Designing a minibinder against GlcG

The site on the GlcG protein from Pseudomonadota posed a problem of mixed chemistry. Leucines, isoleucines and a methionine lay among charged side chains and loops with exposed backbone. A binder had to cover the greasy surface while giving suitable partners to the polar groups that it screened from water.

Target sequence: MLTLEDAQRISLAARNAAAENNWNVVIAVVDDGGHLVSLERMDGTQKGSVRIAEQKARTAIMFKRPTKAFEEAVLQGRPVFMTMPDVICLEGGVPLIRDGVYVGAIGVSGVKSSEDGIVAAQGAAALGA

Starting binder sequence: SNNFDEEYEELMESLANEFMDLLEKLLKKAKKGGNGPESKEKLAEMVVAVAAYMEKLIAMFAAEAEEEEEEEKKKKS

Here is the predicted structure of the unmutated complex.
């Protein structure tokens, strides 16, 4: 089960990665049921990124795959994923996997989706640390 | 209502930033796929679909924000 301490470690790693690049983001961490464990908005981040980051995290855990996968499907000419409820087709959502188990997800929004993805990946890597 | 208007504008701005990156990726992929008329037609269709998707997300998040504001007012009454 994903703990608050896990979420704090993940969020710190993501925040540090964002800060190293002078990016301001929202970082959302959800558990395996998609319920919010922590949310951080770095100073200066657009407020709309709060809802976007949460939705990226929920999408990633709901479908047990990075939101980048949905973005890539759209880019490959499959726009149907843009019509699905509860799916956001923007990179920045990454499942949290420990010992082969999906324990939650991280979602990041505030900069370009590819940059959000870099931050999310750095946060997710800290779960194993 | 002024706070709602500002929240709506920030939501639009945030989603626009995310979608500009998606459109850039779409344009890069189209260049790799060639310059034939069918490739350009497919690109145009995807650009329209992406724009419609952005409008749908803006409307959805704006409706959620409006609903939250109405529930806050009911708690005060």
């Amino acid at each position: 089960m994903l703990t608050l301490e896990d979420a704090q470690r993940i969020s710190l790693a993501a925040r540090n990665a964002a800060a190293e690049n002078n990016w301001n983001v929202v970082i959302a961490v959800v558990d395996d049921g998609g319920h919010l464990v922590s949310l951080e908005r770095m100073d200066g981040t657009q407020k709309g990124s709060v809802r976007i980051a949460e939705q990226k995290a929920r999408t990633a855990i709901m479908f047990k795959r990075p939101t980048k996968a949905f973005e890539e499907a759209v880019l490959q000419g499959r726009p149907v994923f843009m019509t699905m409820p509860d799916v956001i087709c923007l990179e920045g959502g990454v499942p949290l996997i420990r010992d082969g188990v999906y324990v939650g997800a991280i979602g990041v929004s505030g900069v370009k989706s590819s940059e959000d993805g870099i931050v999310a990946a750095q946060g997710a890597a800290a779960l194993g640390a | 209502s002024n706070n709602f208007d500002e929240e709506y504008e920030e939501l639009m701005e945030s989603l626009a930033n995310e979608f500009m990156d998606l459109l850039e990726k779409l344009l890069k992929k189209a260049k790799k796929g060639g310059n034939g008329p069918e490739s350009k037609e497919k690109l145009a269709e995807m650009v329209v679909a992406v724009a419609a998707y952005m409008e749908k997300l803006i409307a959805m998040f704006a409706a959620e924000a409006e609903e939250e504001e109405e529930e806050e007012k009911k708690k005060k009454s």

All structures and binding outcomes here were computed predictions, and none was measured in the laboratory.

The 77-residue binder met the target with two helices. Each trial made two substitutions in the working design, the best so far, and was compared with it, so neither substitution could be judged alone. They were carried forward only where stated.

In trial 1, leucine 22 to lysine and leucine 26 to phenylalanine ranked far worse. Both leucines had touched target Leu75, and Leu22 also reached target Glu71 and Leu90. The variant could not be placed reliably, but a charge and a bulky ring plausibly disrupted this largely nonpolar patch.

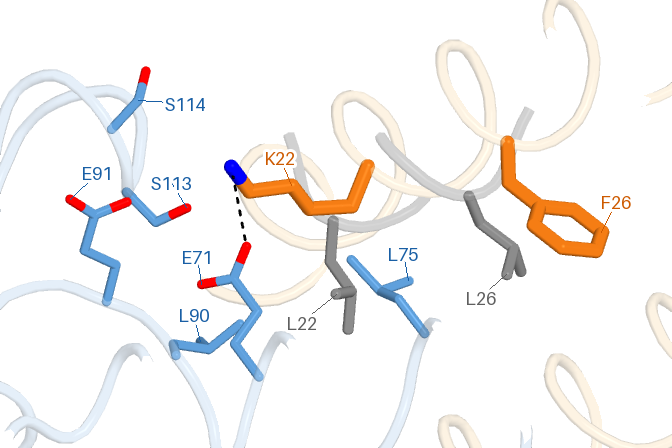
Leucine 22 to lysine and leucine 26 to phenylalanine near target Glu71, Leu75 and Leu90, with old side chains gray, new ones orange and target residues blue. The close-ups each come from a single predicted structure, whose polar contacts are dashed; a bond that most other predictions lack is treated as absent in the text.

Trial 2, glutamate 7 to aspartate with lysine 25 to valine, scored far below the working design. Glu7 had formed a salt bridge with target Arg51, and Lys25 had paired with target Glu71 and Glu91. No dependable model emerged, though valine could not have replaced the lysine's charge or reach.

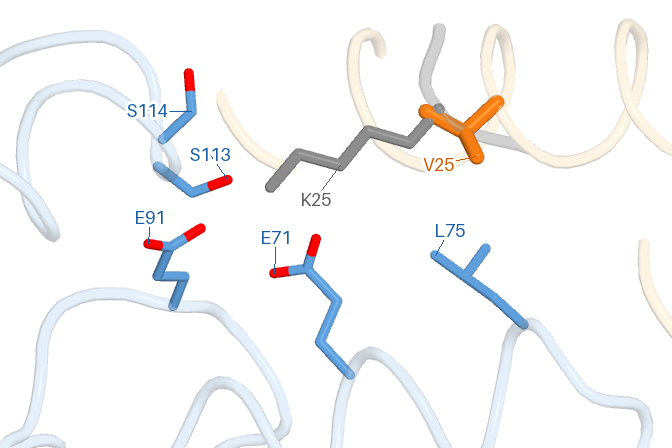
Lysine 25 to valine beside target Glu71, Leu75 and Glu91.

With phenylalanine 19 to tyrosine and valine 50 to isoleucine in trial 3, the modelled interface deteriorated. Phe19 had made no consistent target contact, while Val50 had rested against target Met82. The variant's placement was uncertain, leaving the cause unclear.

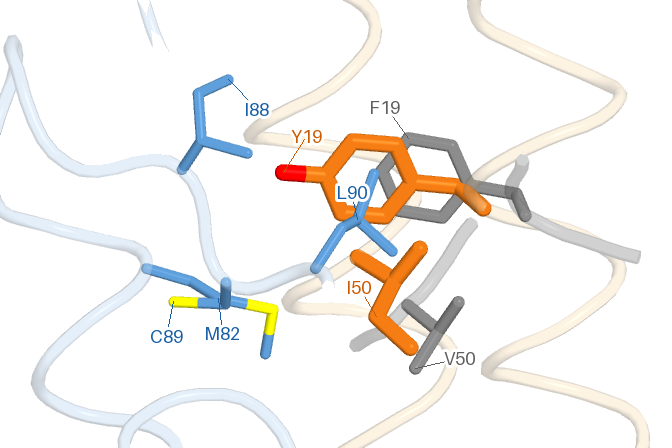
Phenylalanine 19 to tyrosine and valine 50 to isoleucine near target Met82, Ile88 and Leu90.

Trial 4, glutamate 7 to arginine and leucine 22 to methionine, ranked about level with the working design. Position 7 lost its salt bridge to target Arg51, and Met22 leaned on target Val74 instead of the leucine's partners. That bridge therefore seemed dispensable, and another nonpolar residue acceptable at 22.

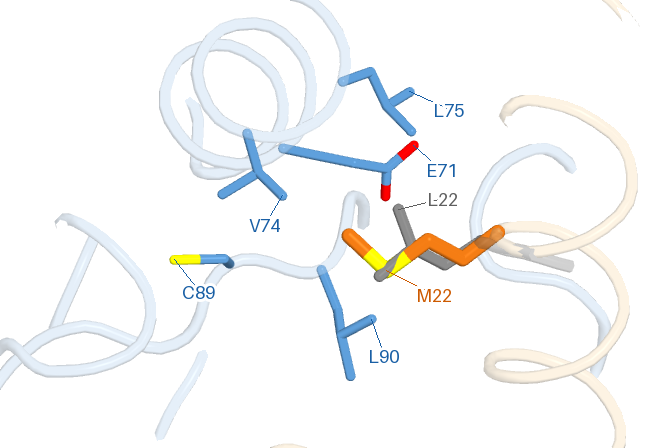
Leucine 22 to methionine among target Glu71, Val74, Leu75 and Leu90.

Glutamate 18 to histidine and leucine 22 to asparagine ranked far worse in trial 5. Glu18 had paired with target Lys56 and hydrogen-bonded to target Ser109 and Ser113. No trustworthy arrangement was found, but this second polar replacement of Leu22 fitted a need for nonpolar character there.

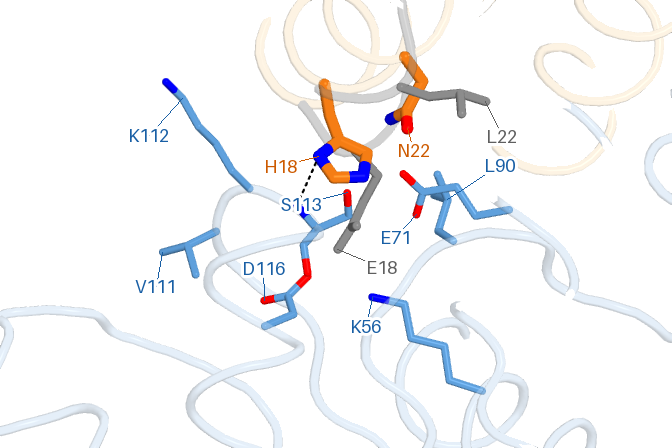
Glutamate 18 to histidine and leucine 22 to asparagine near target Lys56, Glu71 and Leu90.

Trial 6 combined tyrosine 53 to arginine with glutamate 68 to valine and scored below the working design. Tyr53 had lain against target Met82 and Cys89, hydrogen-bonding to the backbone of target Val87 and Cys89, while Glu68 had paired with target Arg51. The variant's position was unresolved, and losing either ring or acid could have mattered.

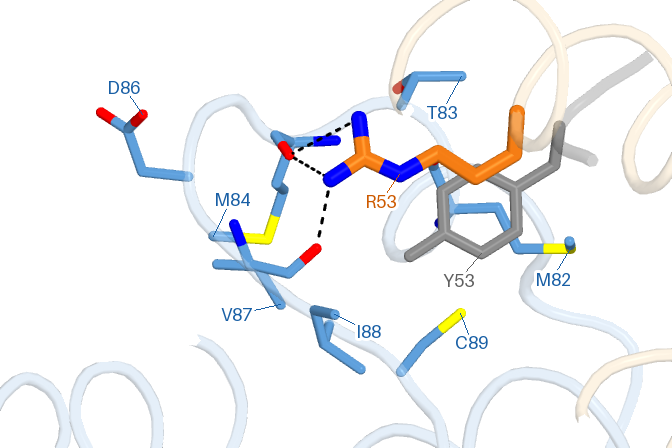
Tyrosine 53 to arginine beside target Met82, Val87 and Cys89.

In trial 7, leucine 11 to proline and aspartate 21 to alanine made the modelled interface deteriorate sharply. Leu11 had covered target Gly48, and Asp21 had hydrogen-bonded to the backbone of target Ser113 and Ser114. No reliable complex was predicted. Alanine's side chain cannot make those bonds, and proline may have distorted the first helix.

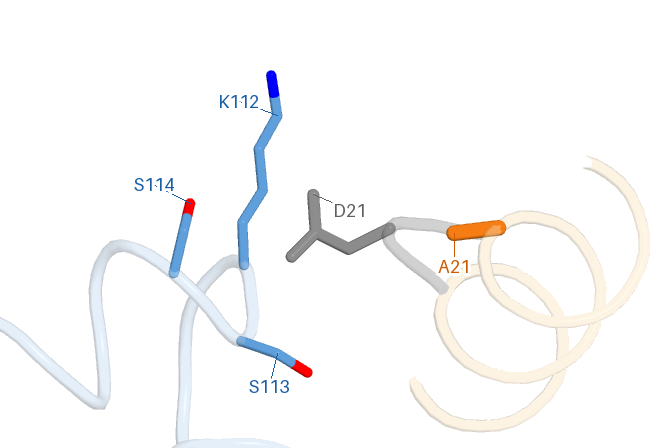
Aspartate 21 to alanine near target Lys112, Ser113 and Ser114.

Trial 8, serine 14 to alanine with glutamate 64 to glutamine, ranked better, and both were carried forward. Ala14 kept the serine's contact with target Gly48 and added target Gln46. Gln64 gave up a salt bridge and only grazed target Arg51. Alanine, small and favorable to helices, may have suited the close approach to glycine.

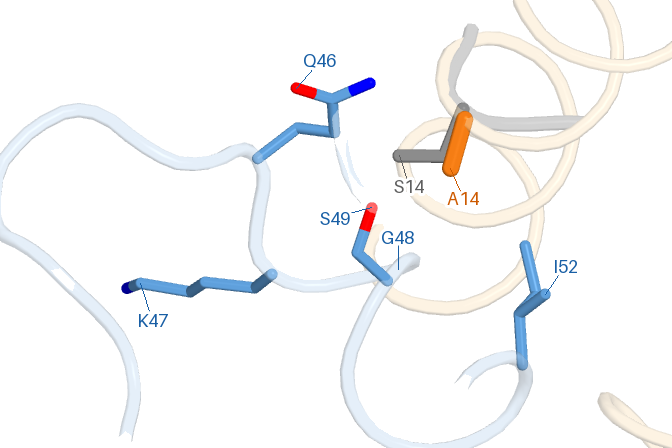
Serine 14 to alanine against target Gln46 and Gly48.

The modelled interface improved greatly in trial 9 with methionine 12 to arginine and lysine 29 to arginine, and both entered the working design. Position 12 had no persistent target contact before or after. Arg29 kept the lysine's contact with target Leu75 and added a salt bridge to target Glu72. Its longer reach and broad charged tip offered the likelier explanation.

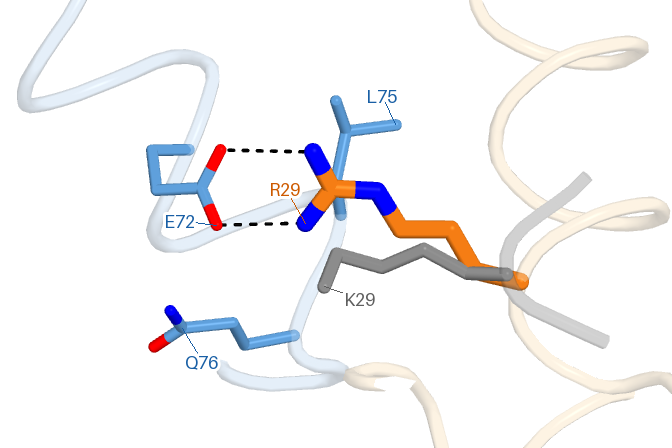
Lysine 29 to arginine beside target Glu72 and Leu75.

Trial 10, tyrosine 53 to phenylalanine and leucine 57 to phenylalanine, scored far below the working design. Phe53 touched target Met82, Pro85, Val87 and Ile88 but lacked the hydroxyl that had bonded to the backbone. Phe57 added target Gln55 to its Ile88 contact, while binder Lys56 lost its hydrogen bond to target Met82. Extra packing apparently did not repay the lost bonds.

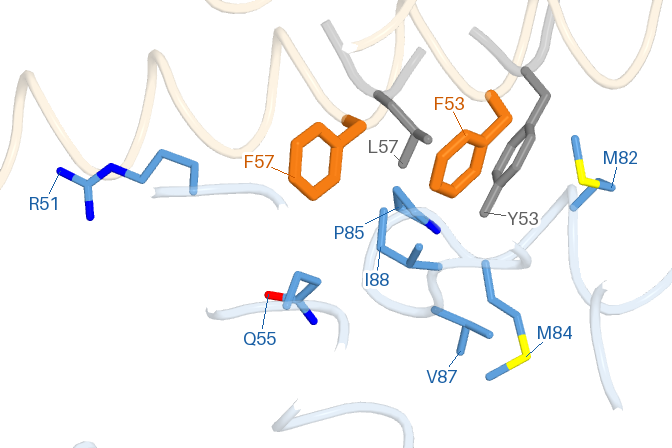
Tyrosine 53 to phenylalanine and leucine 57 to phenylalanine near target Gln55, Met82, Val87 and Ile88.

Leucine 11 to glutamate and glutamate 18 to aspartate left the ranking essentially unchanged in trial 11. Glu11 gained a salt bridge to target Arg51, whereas the shorter Asp18 lost its links to target Lys56 and Ser109 and stayed near the like-charged target Asp116. Gain and loss may have cancelled.

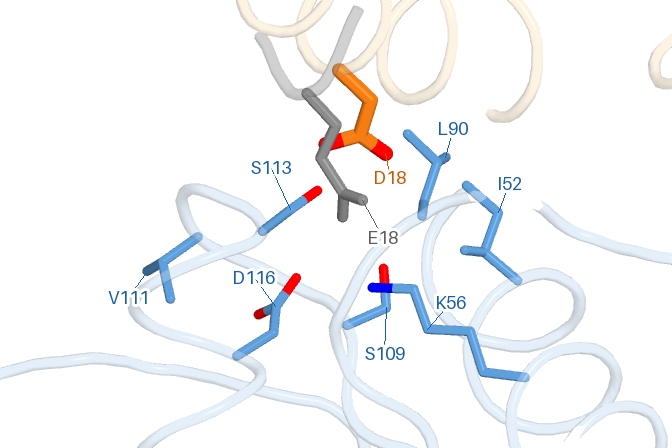
Glutamate 18 to aspartate near target Lys56, Ser109 and Asp116.

In trial 12, arginine 29 to histidine and tyrosine 53 to isoleucine ranked worse. His29 hydrogen-bonded to the backbone of target Leu75 but lost the bridge to target Glu72. Ile53 still touched target Met82 and Cys89, without the backbone bonds. Either lost polar link could have been responsible.

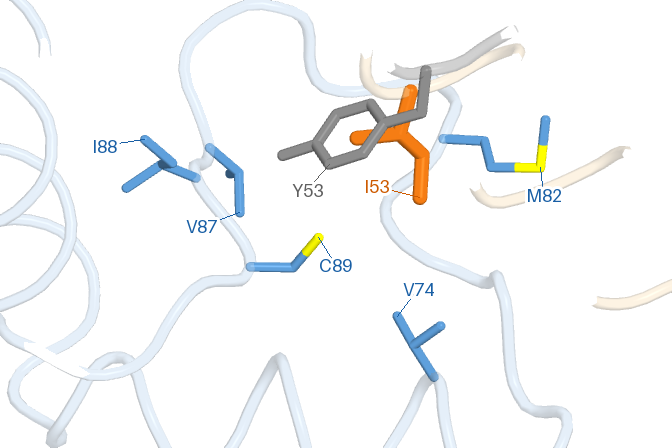
Tyrosine 53 to isoleucine beside target Met82, Val87 and Cys89.

Trial 13, alanine 14 to arginine and arginine 29 to aspartate, ranked far worse. The variant found no convincing placement. Arginine probably crowded the space Ala14 had occupied against target Gln46 and Gly48, and aspartate would have faced target Glu72 with a like charge.

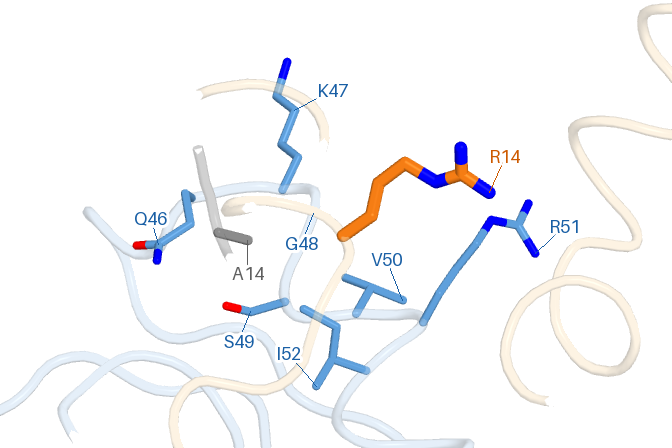
Alanine 14 to arginine, overlaid on the earlier design's pose, near target Gln46, Gly48 and Arg51.

The modelled interface deteriorated in trial 14, with glutamate 18 to glutamine and phenylalanine 61 to aspartate. Gln18 exchanged a salt bridge for hydrogen bonds to target Lys56, Asp116 and the Val111 backbone. Asp61 paired with target Arg51 but abandoned target Ile52 and Gln55, which the ring had covered. The new polar links seemed insufficient compensation.

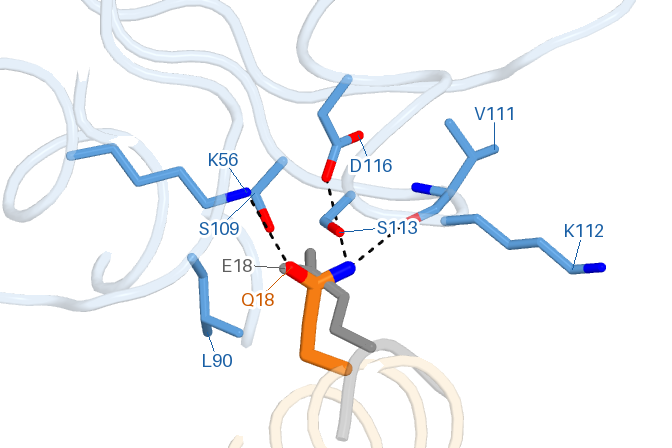
Glutamate 18 to glutamine among target Lys56, Val111 and Asp116.

Trial 15 made arginine 29 to glutamine and methionine 46 to leucine, and scored below the working design. Gln29 still touched target Leu75 but formed no bridge to target Glu72. Met46 had lain across target Val74, Gly77 and Pro79, whereas leucine only brushed that region. Both positions probably benefited from length.

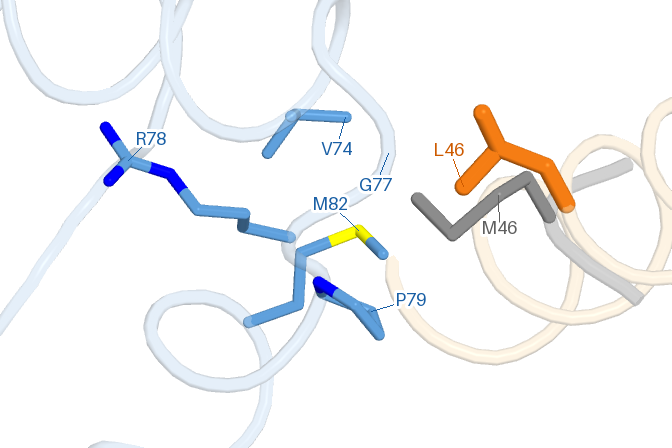
Methionine 46 to leucine near target Val74, Gly77 and Pro79.

In trial 16, alanine 49 to leucine and alanine 65 to isoleucine ranked better, and both were kept. The alanines had scarcely reached the target. Leu49 now met target Pro79 and Ile65 lay against target Arg51, so the larger nonpolar side chains plausibly filled vacant space along the second helix.

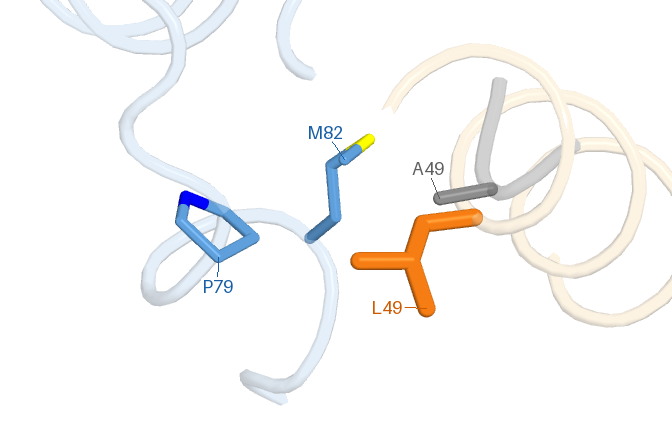
Alanine 49 to leucine beside target Pro79 and Met82.

Glutamate 7 to tryptophan and leucine 57 to tyrosine scored below the working design in trial 17. Trp7 lost the bridge to target Arg51 and found no lasting partner. Tyr57 kept target Ile88, reached target Gln55 and bonded to the backbone of target Val87 and Ile88, but binder Met60 lost touch with Gln55. As in trial 10, a ring at 57 may have crowded its neighbors.

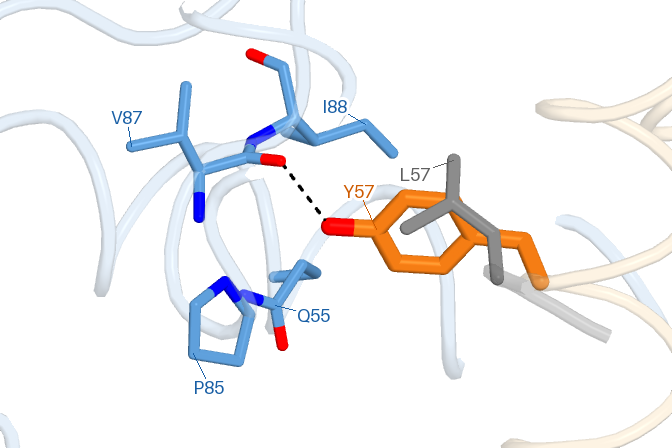
Leucine 57 to tyrosine near target Gln55, Val87 and Ile88.

Trial 18, leucine 15 to phenylalanine with valine 50 to isoleucine, ranked worse. Phe15 extended from target Ile52 to Ile88 and Leu90, and Ile50 added target Val74 to its Met82 contact. Binder Glu7 and Met60, however, lost their target contacts. The added bulk may have shifted the fit, though the contacts gave no clear answer.

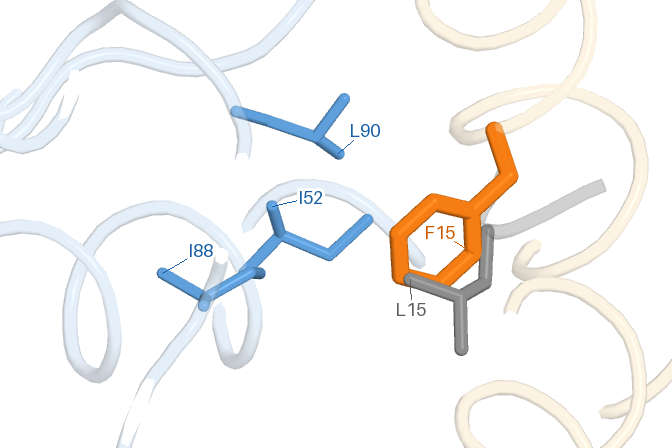
Leucine 15 to phenylalanine beside target Ile52, Ile88 and Leu90.

With leucine 11 to valine and tyrosine 53 to histidine in trial 19, the modelled interface improved, and both were retained. Val11 rested against target Arg51, which the leucine had only skimmed. His53 still lay against target Met82 and Cys89 and bonded to the Cys89 backbone, exchanging the bond to target Val87 for one to Met82. A polar ring apparently met both needs of this loop.

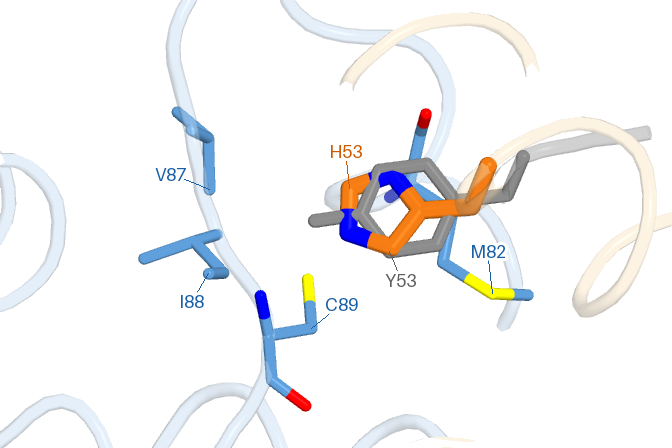
Tyrosine 53 to histidine beside target Met82, Val87 and Cys89.

That variant was the best overall, carrying the substitutions from trials 8, 9, 16 and 19. It ranked far better than the start, and its interface was predicted with confidence.

Final binder sequence: SNNFDEEYEEVREALANEFMDLLEKLLKRAKKGGNGPESKEKLAEMVVLVAAHMEKLIAMFAAQIEEEEEEEKKKKS

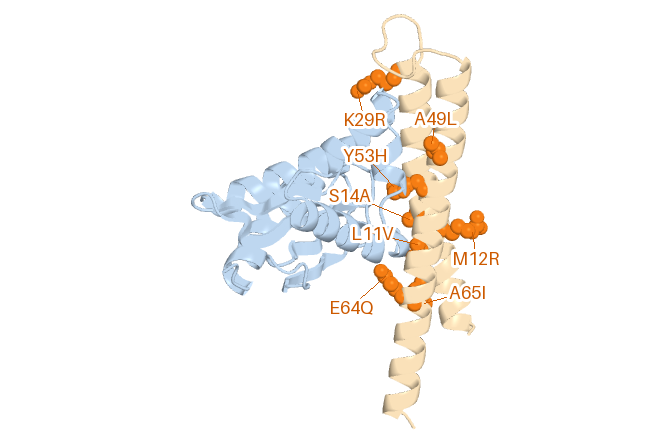
The final complex, with the target pale blue, the binder pale orange and side chains that differ from the start as orange spheres.

On the binder's first helix, the predictions favored a small residue at 14 against target Gly48, nonpolar side chains at 22 and 26 over target Leu75, and arginine at 29 reaching target Glu72. Binder Glu18 and Lys25 remained paired with target Lys56 and Glu71. On the second helix, they favored a hydrogen-bonding ring at 53 beside target Met82 and Cys89, with nonpolar coverage from Met46 and Leu49 over target Pro79, Leu57 over target Ile88, and Phe61 and Ile65 beside target Arg51.

With the caution that substitutions came in pairs, the predictions argued against polar residues at 22, proline in the first helix, bulk at 14, loss of the positive charge at 29, purely nonpolar side chains at 53, and enlarging the already engaged residues at 15, 50 and 57. Salt bridges to target Arg51 seemed less important than nonpolar coverage and hydrogen bonds to the target's exposed loop backbone.